# Nanobody recognition of a bacterial OmpA-like domain

The target is a bacterial OmpA-like domain-containing protein, possibly represented here by a single domain. The site of interest spans a helix near its N-terminus and a strand near its C-terminus, and the binder is a 117-residue nanobody. All structures and outcomes described here are computational predictions, and none is an experimental measurement.

Target sequence: MGVIRQISQVLQQESGMNLKIVGHTDADGSDENNLALSQKRAEAVKNALVSVYGIDANRLRAEGKGETEPVADNTTTDGKAQNRRVEFIKI

Starting nanobody: QVQLQESGGGLVQPGGSLRLSCAASGSLSGIDGMGWYRQAPGKQRELVAAIFSEGATLYADSVKGRFTISRDNAKNTVYLQMNSLKPEDTAVYYCTAMDLGLGGNYWGQGTQVTVSS

A model of the two together, with the target as the first chain:
Amino acid sequence: MGVIRQISQVLQQESGMNLKIVGHTDADGSDENNLALSQKRAEAVKNALVSVYGIDANRLRAEGKGETEPVADNTTTDGKAQNRRVEFIKI
Amino acid sequence: QVQLQESGGGLVQPGGSLRLSCAASGSLSGIDGMGWYRQAPGKQRELVAAIFSEGATLYADSVKGRFTISRDNAKNTVYLQMNSLKPEDTAVYYCTAMDLGLGGNYWGQGTQVTVSS
């Protein structure tokens, strides 16, 4: 909730900014399920920005990467928690 | 109310690295995030990277994979590790502290980064 609000306010301050929203998972589960989960997570963030905060949908792209871009060790609890994330990229 | 002190800029060759630091002090309770903007001669100030109080990060596509923003909450300091620097990264880099709920940013005075052979 707080992150989506924070991002919405950046988008409102930066009226020409477009964002890519990238969902990620840890390595638990199948690749196919993780790709779908990460896509749905990114889409949920996009939908909240549009419906709750009034951001124009054409400014936002949602993409899932599943488990393919880890930032931490998938064999540890802390590493898996770090990999379960959403990233924002100004495009 | 909020003071920002930048450091770490300088002259570097293409492909080199720099690490920018920004220490924040003053009344920080309303600050939702911190980050870096840059302004090259003749261009508008543009967002480079931000890190928010909830842990999310935002990067410009042009720097994703080369720059990493991080913070040390105990020191109220954010860092921008800049790797694989290119001439087009040449700019004044400004630290900002964002009061997104009340619609304002605090700005540092800027630090020059020059990437030149």

Numbering is sequential along each chain and follows no antibody scheme. At the start, the binder's Phe52 in CDR2 and Leu100 in CDR3 lie against the target helix, while Asp32 in CDR1 and Ser53 in CDR2 hydrogen-bond to its Gln6. The binder's Thr57, Tyr59 and Asp61 pair backbone to backbone with the target strand at Phe88 and Lys90. Framework residues add salt bridges, from Glu46 to target Lys90 and from Lys64 to target Glu87.

Each trial mutates the binder and is compared with the working design, the best obtained up to that point.

## The CDR2 turn and the CDR3 loop

The first trial makes G55S in CDR2, and predicted affinity decreases. Neither glycine nor serine holds a lasting contact with the target, but the binder's neighbouring Ala56 loses touch with target Phe88. In this setting, the serine may shift the turn without supplying anything in return.

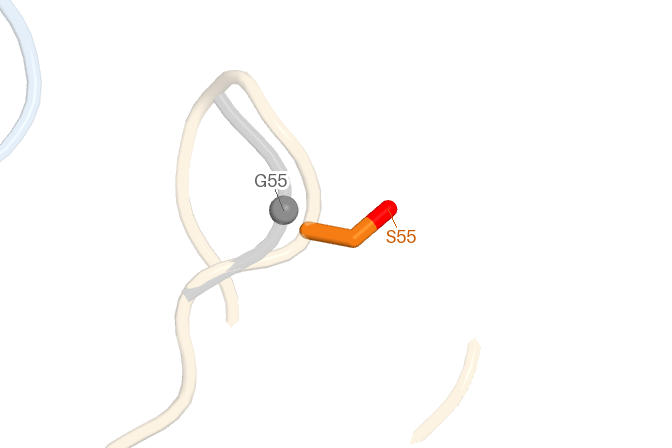
G55S, with no target residue near enough to draw; close-ups show the old side chain in gray, the new one in orange and target residues in blue. The close-ups each come from a single predicted structure, whose polar contacts are dashed; the discussion ignores those that don't recur across predictions.

G101Y, in CDR3, also underperforms in silico. The glycine only grazes target Gln9, and with tyrosine the complex cannot be modelled reliably. The loop may need the flexibility or small size of glycine here.

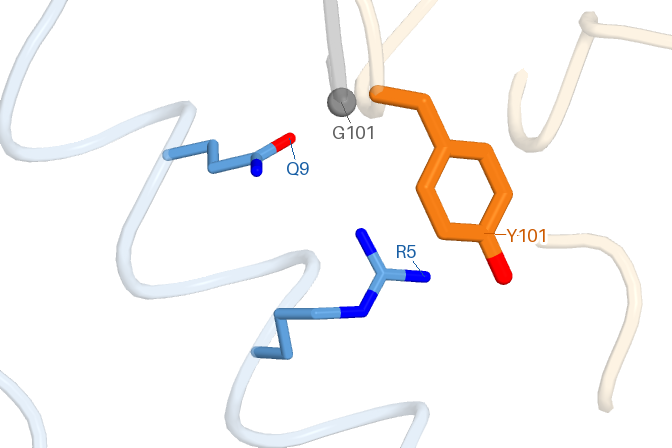
G101Y beside target Arg5 and Gln9.

## CDR2 against the helix and strand

With F52S, predicted affinity falls sharply. The phenylalanine covers Gln6, Ile7 and Val10 on the target helix, whereas the serine variant has no dependable binding mode. A small polar side chain presumably leaves this largely hydrophobic patch uncovered.

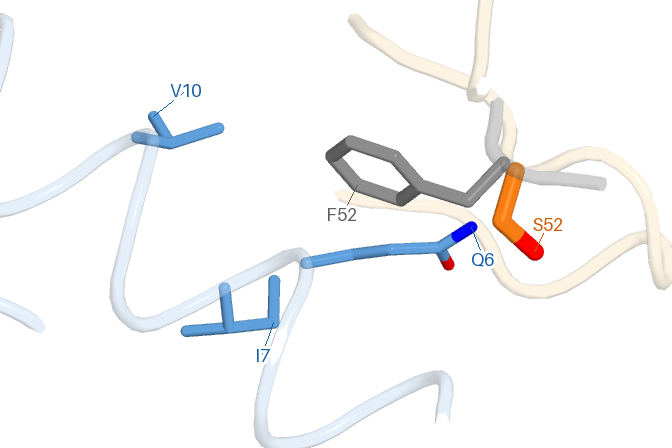
F52S laid onto the earlier pose, with target Gln6, Ile7 and Val10.

The combination F52I/T57I/L100Y is far inferior by the score. It alters the binder's ring on the helix, a residue whose backbone pairs with target Phe88, and the leucine lying across target Gln6, Gln9 and Val10. No reliable complex emerges, and the loss cannot be assigned to any one mutation.

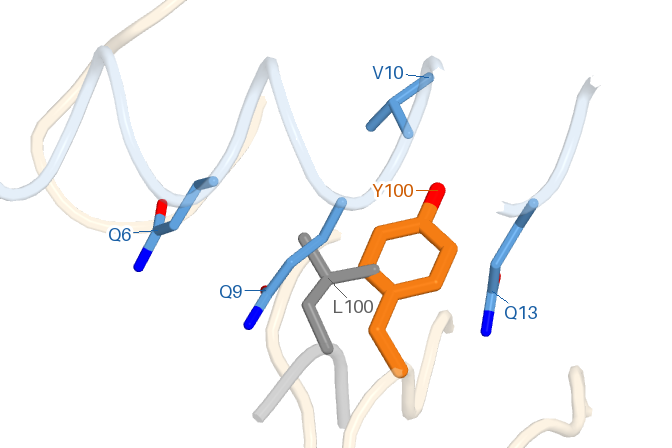
L100Y with target Gln6, Gln9, Val10 and Gln13.

L58Y produces a large decrease in predicted affinity. The CDR2 leucine rests against target Leu19 and Phe88, and the tyrosine variant's placement is uncertain. A rigid ring with a polar tip may fit poorly among these hydrophobic side chains.

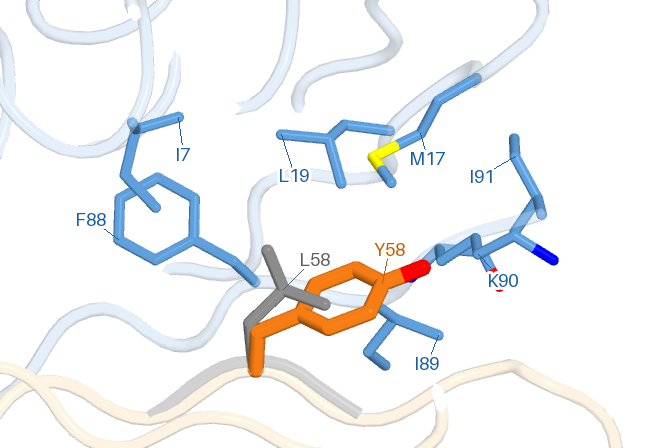
L58Y laid onto the earlier pose, among target residues including Ile7, Met17, Leu19 and Phe88.

## The CDR3 flank and the CDR2 turn

G104Y outperforms the starting sequence in silico and becomes the working design. The CDR3 glycine only brushes target Gln13, and the tyrosine makes no persistent contact in this model. Elsewhere, the binder's Leu58 trades target Leu19 for Ile89 and Lys90. The benefit may be indirect, since the contacts at position 104 do not explain it.

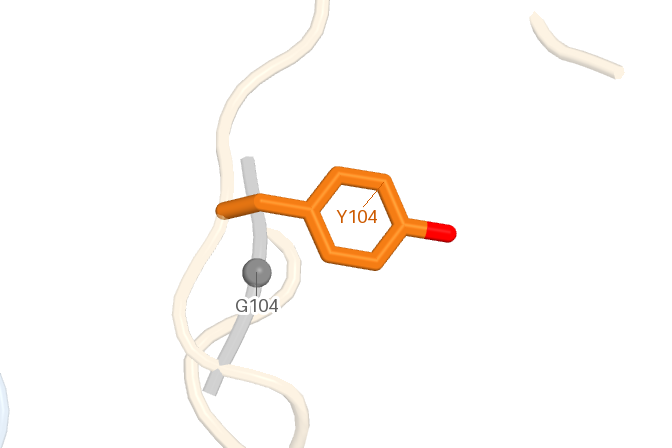
G104Y, with no target residue close enough to be drawn.

On this background, G55S is inferior by the score. Position 55 again stays clear of the target with either residue. The binder's Asp32 gains contact with target Gln6, but Glu54 loses target Gly2, and Leu58 returns from target Ile89 and Lys90 to Leu19. The serine appears to rearrange the interface without joining it.

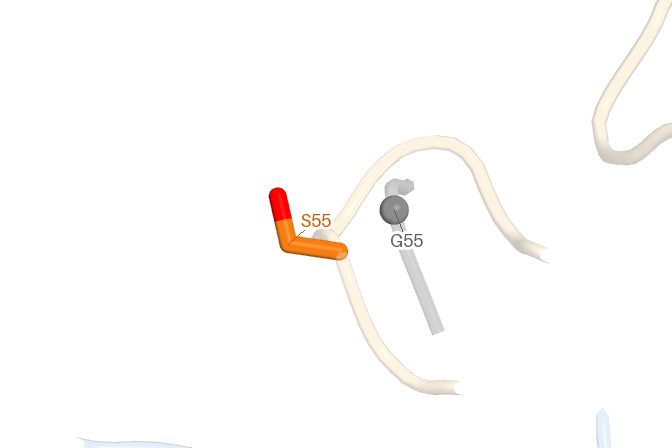
G55S, with no target residue within drawing range.

Predicted affinity falls steeply with E54D. The CDR2 glutamate lies against target Gly2, Val3 and Gln6, at the start of the helix, while the aspartate variant cannot be positioned with confidence. Both residues carry the same charge, so the likelier cause is the shorter side chain, which offers less nonpolar surface and holds the charge nearer the backbone.

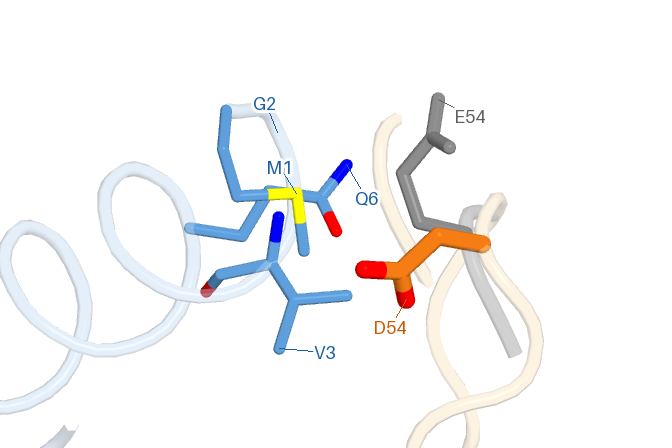
E54D laid onto the earlier pose, with target Met1, Gly2, Val3 and Gln6.

## Position 58 and the CDR3 face

L58F/G103R/N105D underperforms by a wide margin in silico. Beforehand, the binder's Leu58 contacts target Phe88, Ile89 and Lys90, while Gly103 and Asn105 merely skim target Gln13. Afterwards, no trustworthy complex is obtained. The result agrees with a poor fit for rings at position 58, although the new charges in CDR3 could equally be responsible.

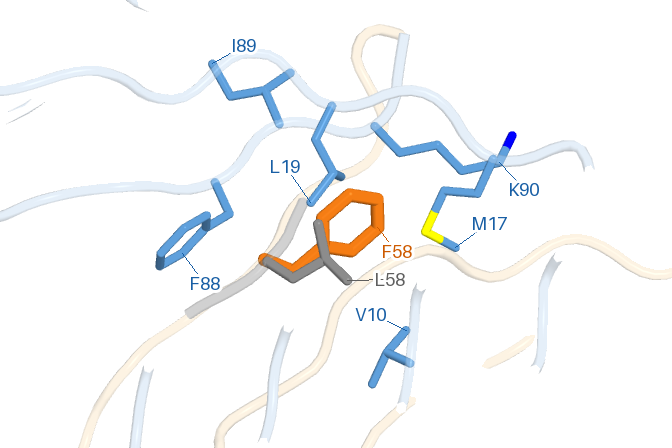
L58F laid onto the earlier pose, near target residues including Val10, Met17, Leu19 and Phe88.

With L58M/L100H, predicted affinity rises, and both mutations enter the working design. The methionine keeps target Phe88 and exchanges Ile89 and Lys90 for Ile7, Val10 and Leu19. Its flexible, unbranched chain seems suited to the hydrophobic groove between helix and strand.

At position 100, histidine gives up the leucine's contacts with target Gln6, Gln9 and Val10, and instead lies against and hydrogen-bonds to target Arg5. The binder's Asp32 gains a salt bridge to that arginine, along with packing and a backbone hydrogen bond at target Gln6. The trial does not separate the contributions of the two mutations.

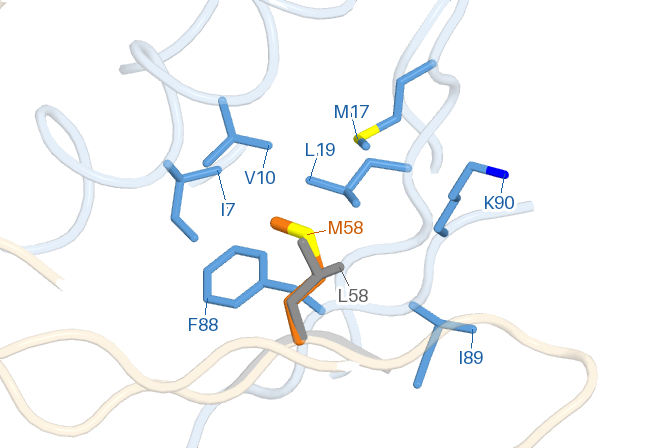
L58M among target residues including Ile7, Val10, Leu19 and Phe88.

The reversion Y104G is inferior by the score. In the current working design, the tyrosine rests against target Val10 and forms a backbone hydrogen bond with target Gln13, neither of which glycine maintains. The binder's Met98 also loses target Gln6 and Gln9, and Glu54 loses Gln6. The ring therefore seems both to cover the helix and to support other contacts with it.

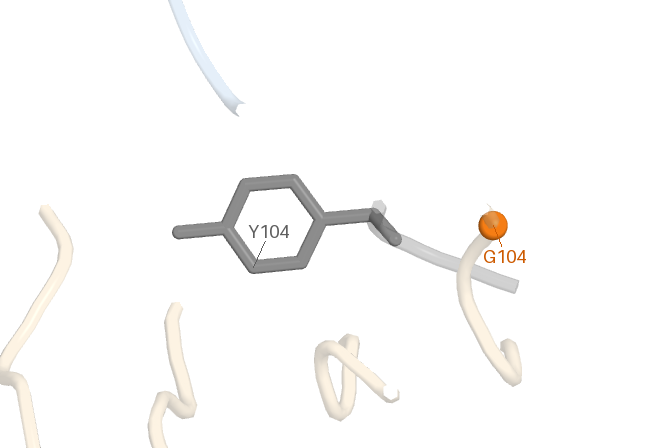
Y104G, with the old binder laid onto the new pose and no target residue near enough to draw.

Next door, G103S decreases predicted affinity. Glycine lightly touches target Gln9 and Gln13, and serine retains only a faint contact with Gln13. The binder's Asn105 gains a hydrogen bond to Gln13, but Met98 and Glu54 lose the same contacts as in the preceding trial. Even a small side chain here may change how CDR3 meets the helix.

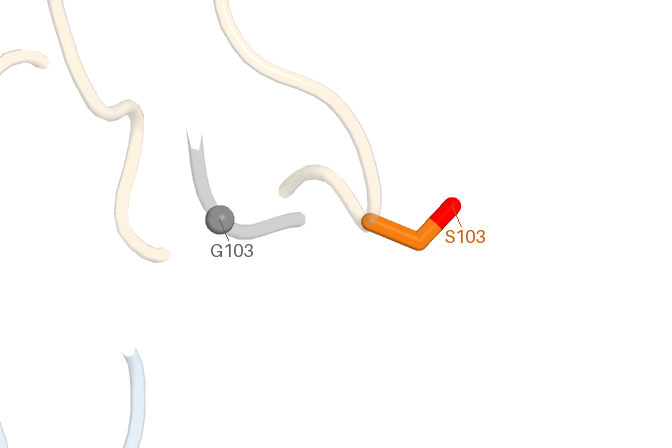
G103S, with the old binder laid onto the new pose and no target residue in drawing range.

## CDR2 and CDR3 along the helix

E54Y/H100L/Y104G underperforms in silico. Tyr54 preserves the glutamate's contacts with target Gly2, Val3 and Gln6, so these do not require a negative charge. Leu100 leaves target Arg5 for Gln6, Gln9 and Val10, and Gly104 keeps only a glancing contact with target Gln13.

Elsewhere in the binder, Asp32 loses its salt bridge to target Arg5, Tyr37 loses packing with target Glu14, and Met58 exchanges target Ile7 for Met17. Since Y104G is unfavorable alone, the effect of the other two mutations remains unclear.

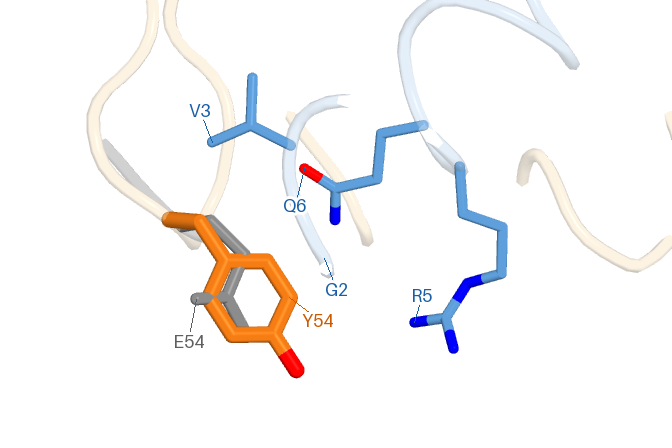
E54Y with target Gly2, Val3, Arg5 and Gln6.

For E54Y/H100L/Y104D, the fall in predicted affinity is large, and no reliable binding mode is found. This variant differs from the previous one only at position 104, so aspartate appears less well tolerated there than glycine, at least on this background. A charge probably suits the surface around target Val10 poorly.

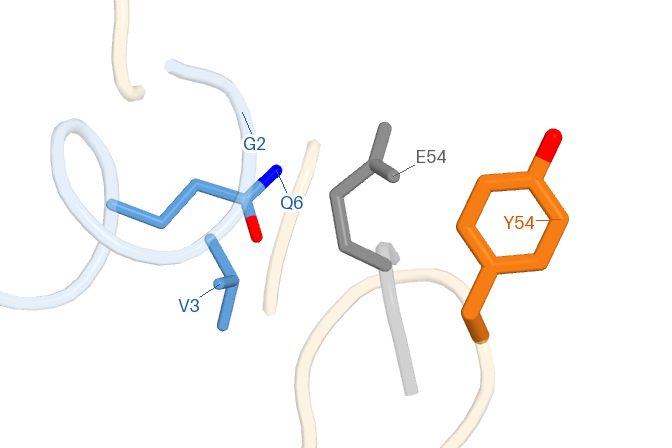
E54Y laid onto the earlier pose, with target Gly2, Val3 and Gln6.

S53R/G101I/Y104L is likewise far inferior by the score. Arg53 replaces the serine's hydrogen bond to target Gln6 with a marginal contact. Ile101 loses the backbone hydrogen bond that glycine makes to target Gln9 in this working design, and Leu104 keeps neither target Val10 nor Gln13. The binder's Glu54 also parts from target Gly2 and Gln6, and Met98 from Gln9. With losses all along the helix, no single mutation can be blamed.

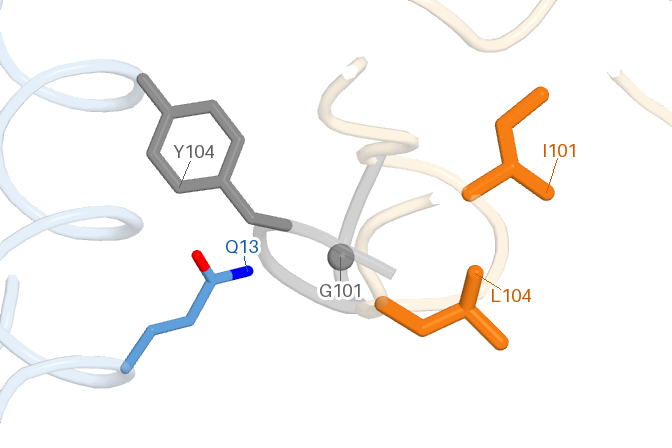
Y104L and G101I near target Gln13, with the old binder laid onto the new pose.

Predicted affinity increases with F52Y/Y59F/D99H, and all three are carried forward. Tyr52 covers target Gln6, Ile7 and Val10 as phenylalanine does, and Phe59 retains the backbone pairing with target Phe88 and Lys90. His99 makes no lasting contact, where aspartate grazes target Gln9.

The binder's Met58 gains target Met17, while Asp32 loses its salt bridge to target Arg5, Glu54 loses target Gln6 and Ala56 loses target Phe88. These changes do not clearly explain the gain, though both aromatic substitutions conserve their contacts.

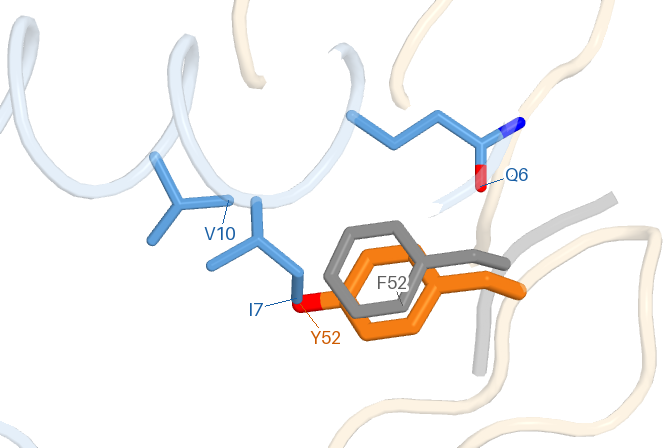
F52Y against target Gln6, Ile7 and Val10.

## The helix face and the strand edge

G101N underperforms in silico. Where glycine only skims target Arg5 and Gln9, asparagine hydrogen-bonds to Arg5. The binder's His100 also gains a backbone hydrogen bond to target Gln9, and Ala56 regains target Phe88. The added contacts do not account for the decline, which may reflect a conformational cost of replacing this glycine.

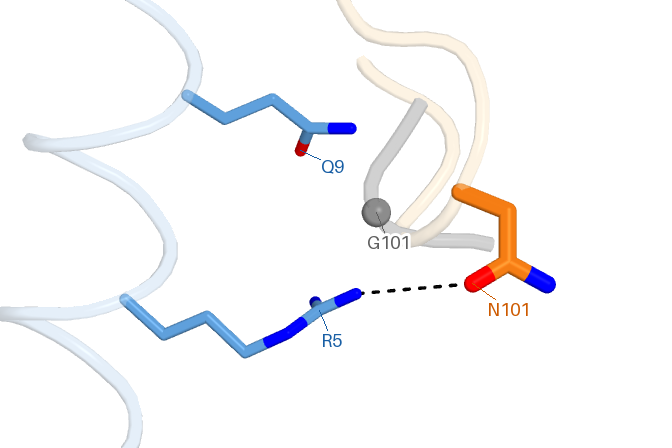
G101N beside target Arg5 and Gln9.

Y52R brings a steep decrease in predicted affinity. The ring over target Gln6, Ile7 and Val10 is removed, and the model no longer places the binder convincingly. Arginine is large but flexible and charged, so together with F52S this suggests that the patch favors a broad aromatic surface.

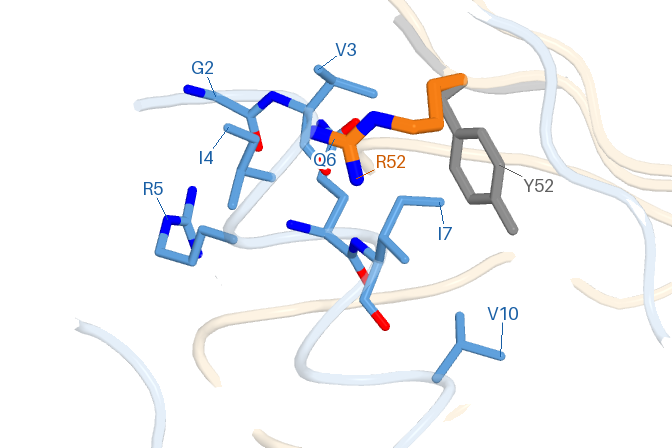
Y52R laid onto the earlier pose, along target residues Gly2 to Ile7 and Val10.

Applied to the present working design, G55S is superior by the score and is retained. Whereas the glycine has no stable contact, the serine now lies against target Arg85 and pairs backbone to backbone with target Val86. The binder's Thr57 also bonds to the Val86 backbone, extending the strand pairing.

On the helix, the binder's Tyr52 gains target Val3, and a backbone hydrogen bond from Gly33 to target Gln6 replaces the bonds from Asp32 and Ser53. The same mutation is unfavorable on two earlier backgrounds, so the intervening changes presumably allow the turn to reach the strand.

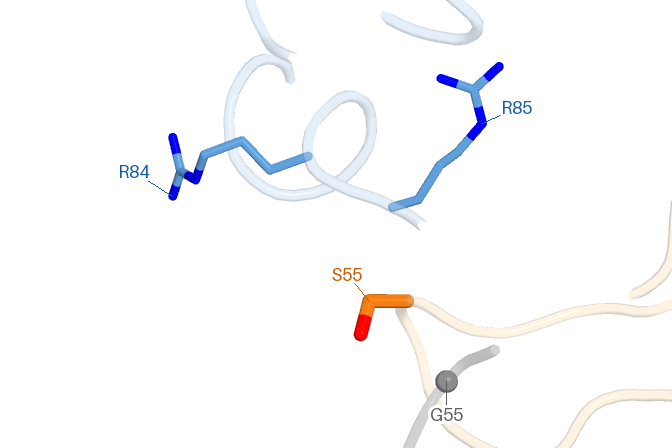
G55S near target Arg84 and Arg85, with the old binder laid onto the new pose.

## What the target asks of a binder

The best design overall carries F52Y/G55S/L58M/Y59F/D99H/L100H/G104Y. It far outperforms the starting nanobody in silico, and its interface is predicted with confidence.

Final nanobody: QVQLQESGGGLVQPGGSLRLSCAASGSLSGIDGMGWYRQAPGKQRELVAAIYSESATMFADSVKGRFTISRDNAKNTVYLQMNSLKPEDTAVYYCTAMHHGLGYNYWGQGTQVTVSS

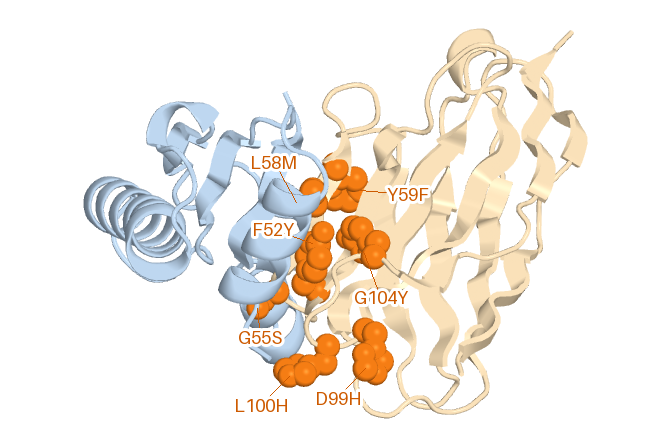
The final complex, with the target in pale blue, the binder in pale orange and side chains that differ from the start as orange spheres.

On the helix, the predictions favor an aromatic residue at binder position 52, covering target Gln6, Ile7 and Val10, and a tyrosine at 104 beside target Val10 and Gln13. Between helix and strand, they favor an aliphatic side chain at 58, where methionine reaches target Val10, Met17, Leu19 and Phe88. Methionine arrives together with His100, so its individual advantage over leucine is unproven. Neither His99 nor His100 holds a steady contact in the final model.

Along the strand, the predictions favor backbone pairing from binder positions 55, 57, 59 and 61 to target Val86, Phe88 and Lys90. Serine at 55 helps only on the background where it joins this pairing. The framework supports the interface through a salt bridge from Lys64 to target Glu87 and a hydrogen bond from Tyr37 to target Glu14.

The predictions argue against serine or arginine at binder position 52, tyrosine and perhaps other rings at 58, and aspartate at 54 or 104. They also favor keeping the glycines at 101 and 103, where every variant tried fares worse, even when it adds hydrogen bonds.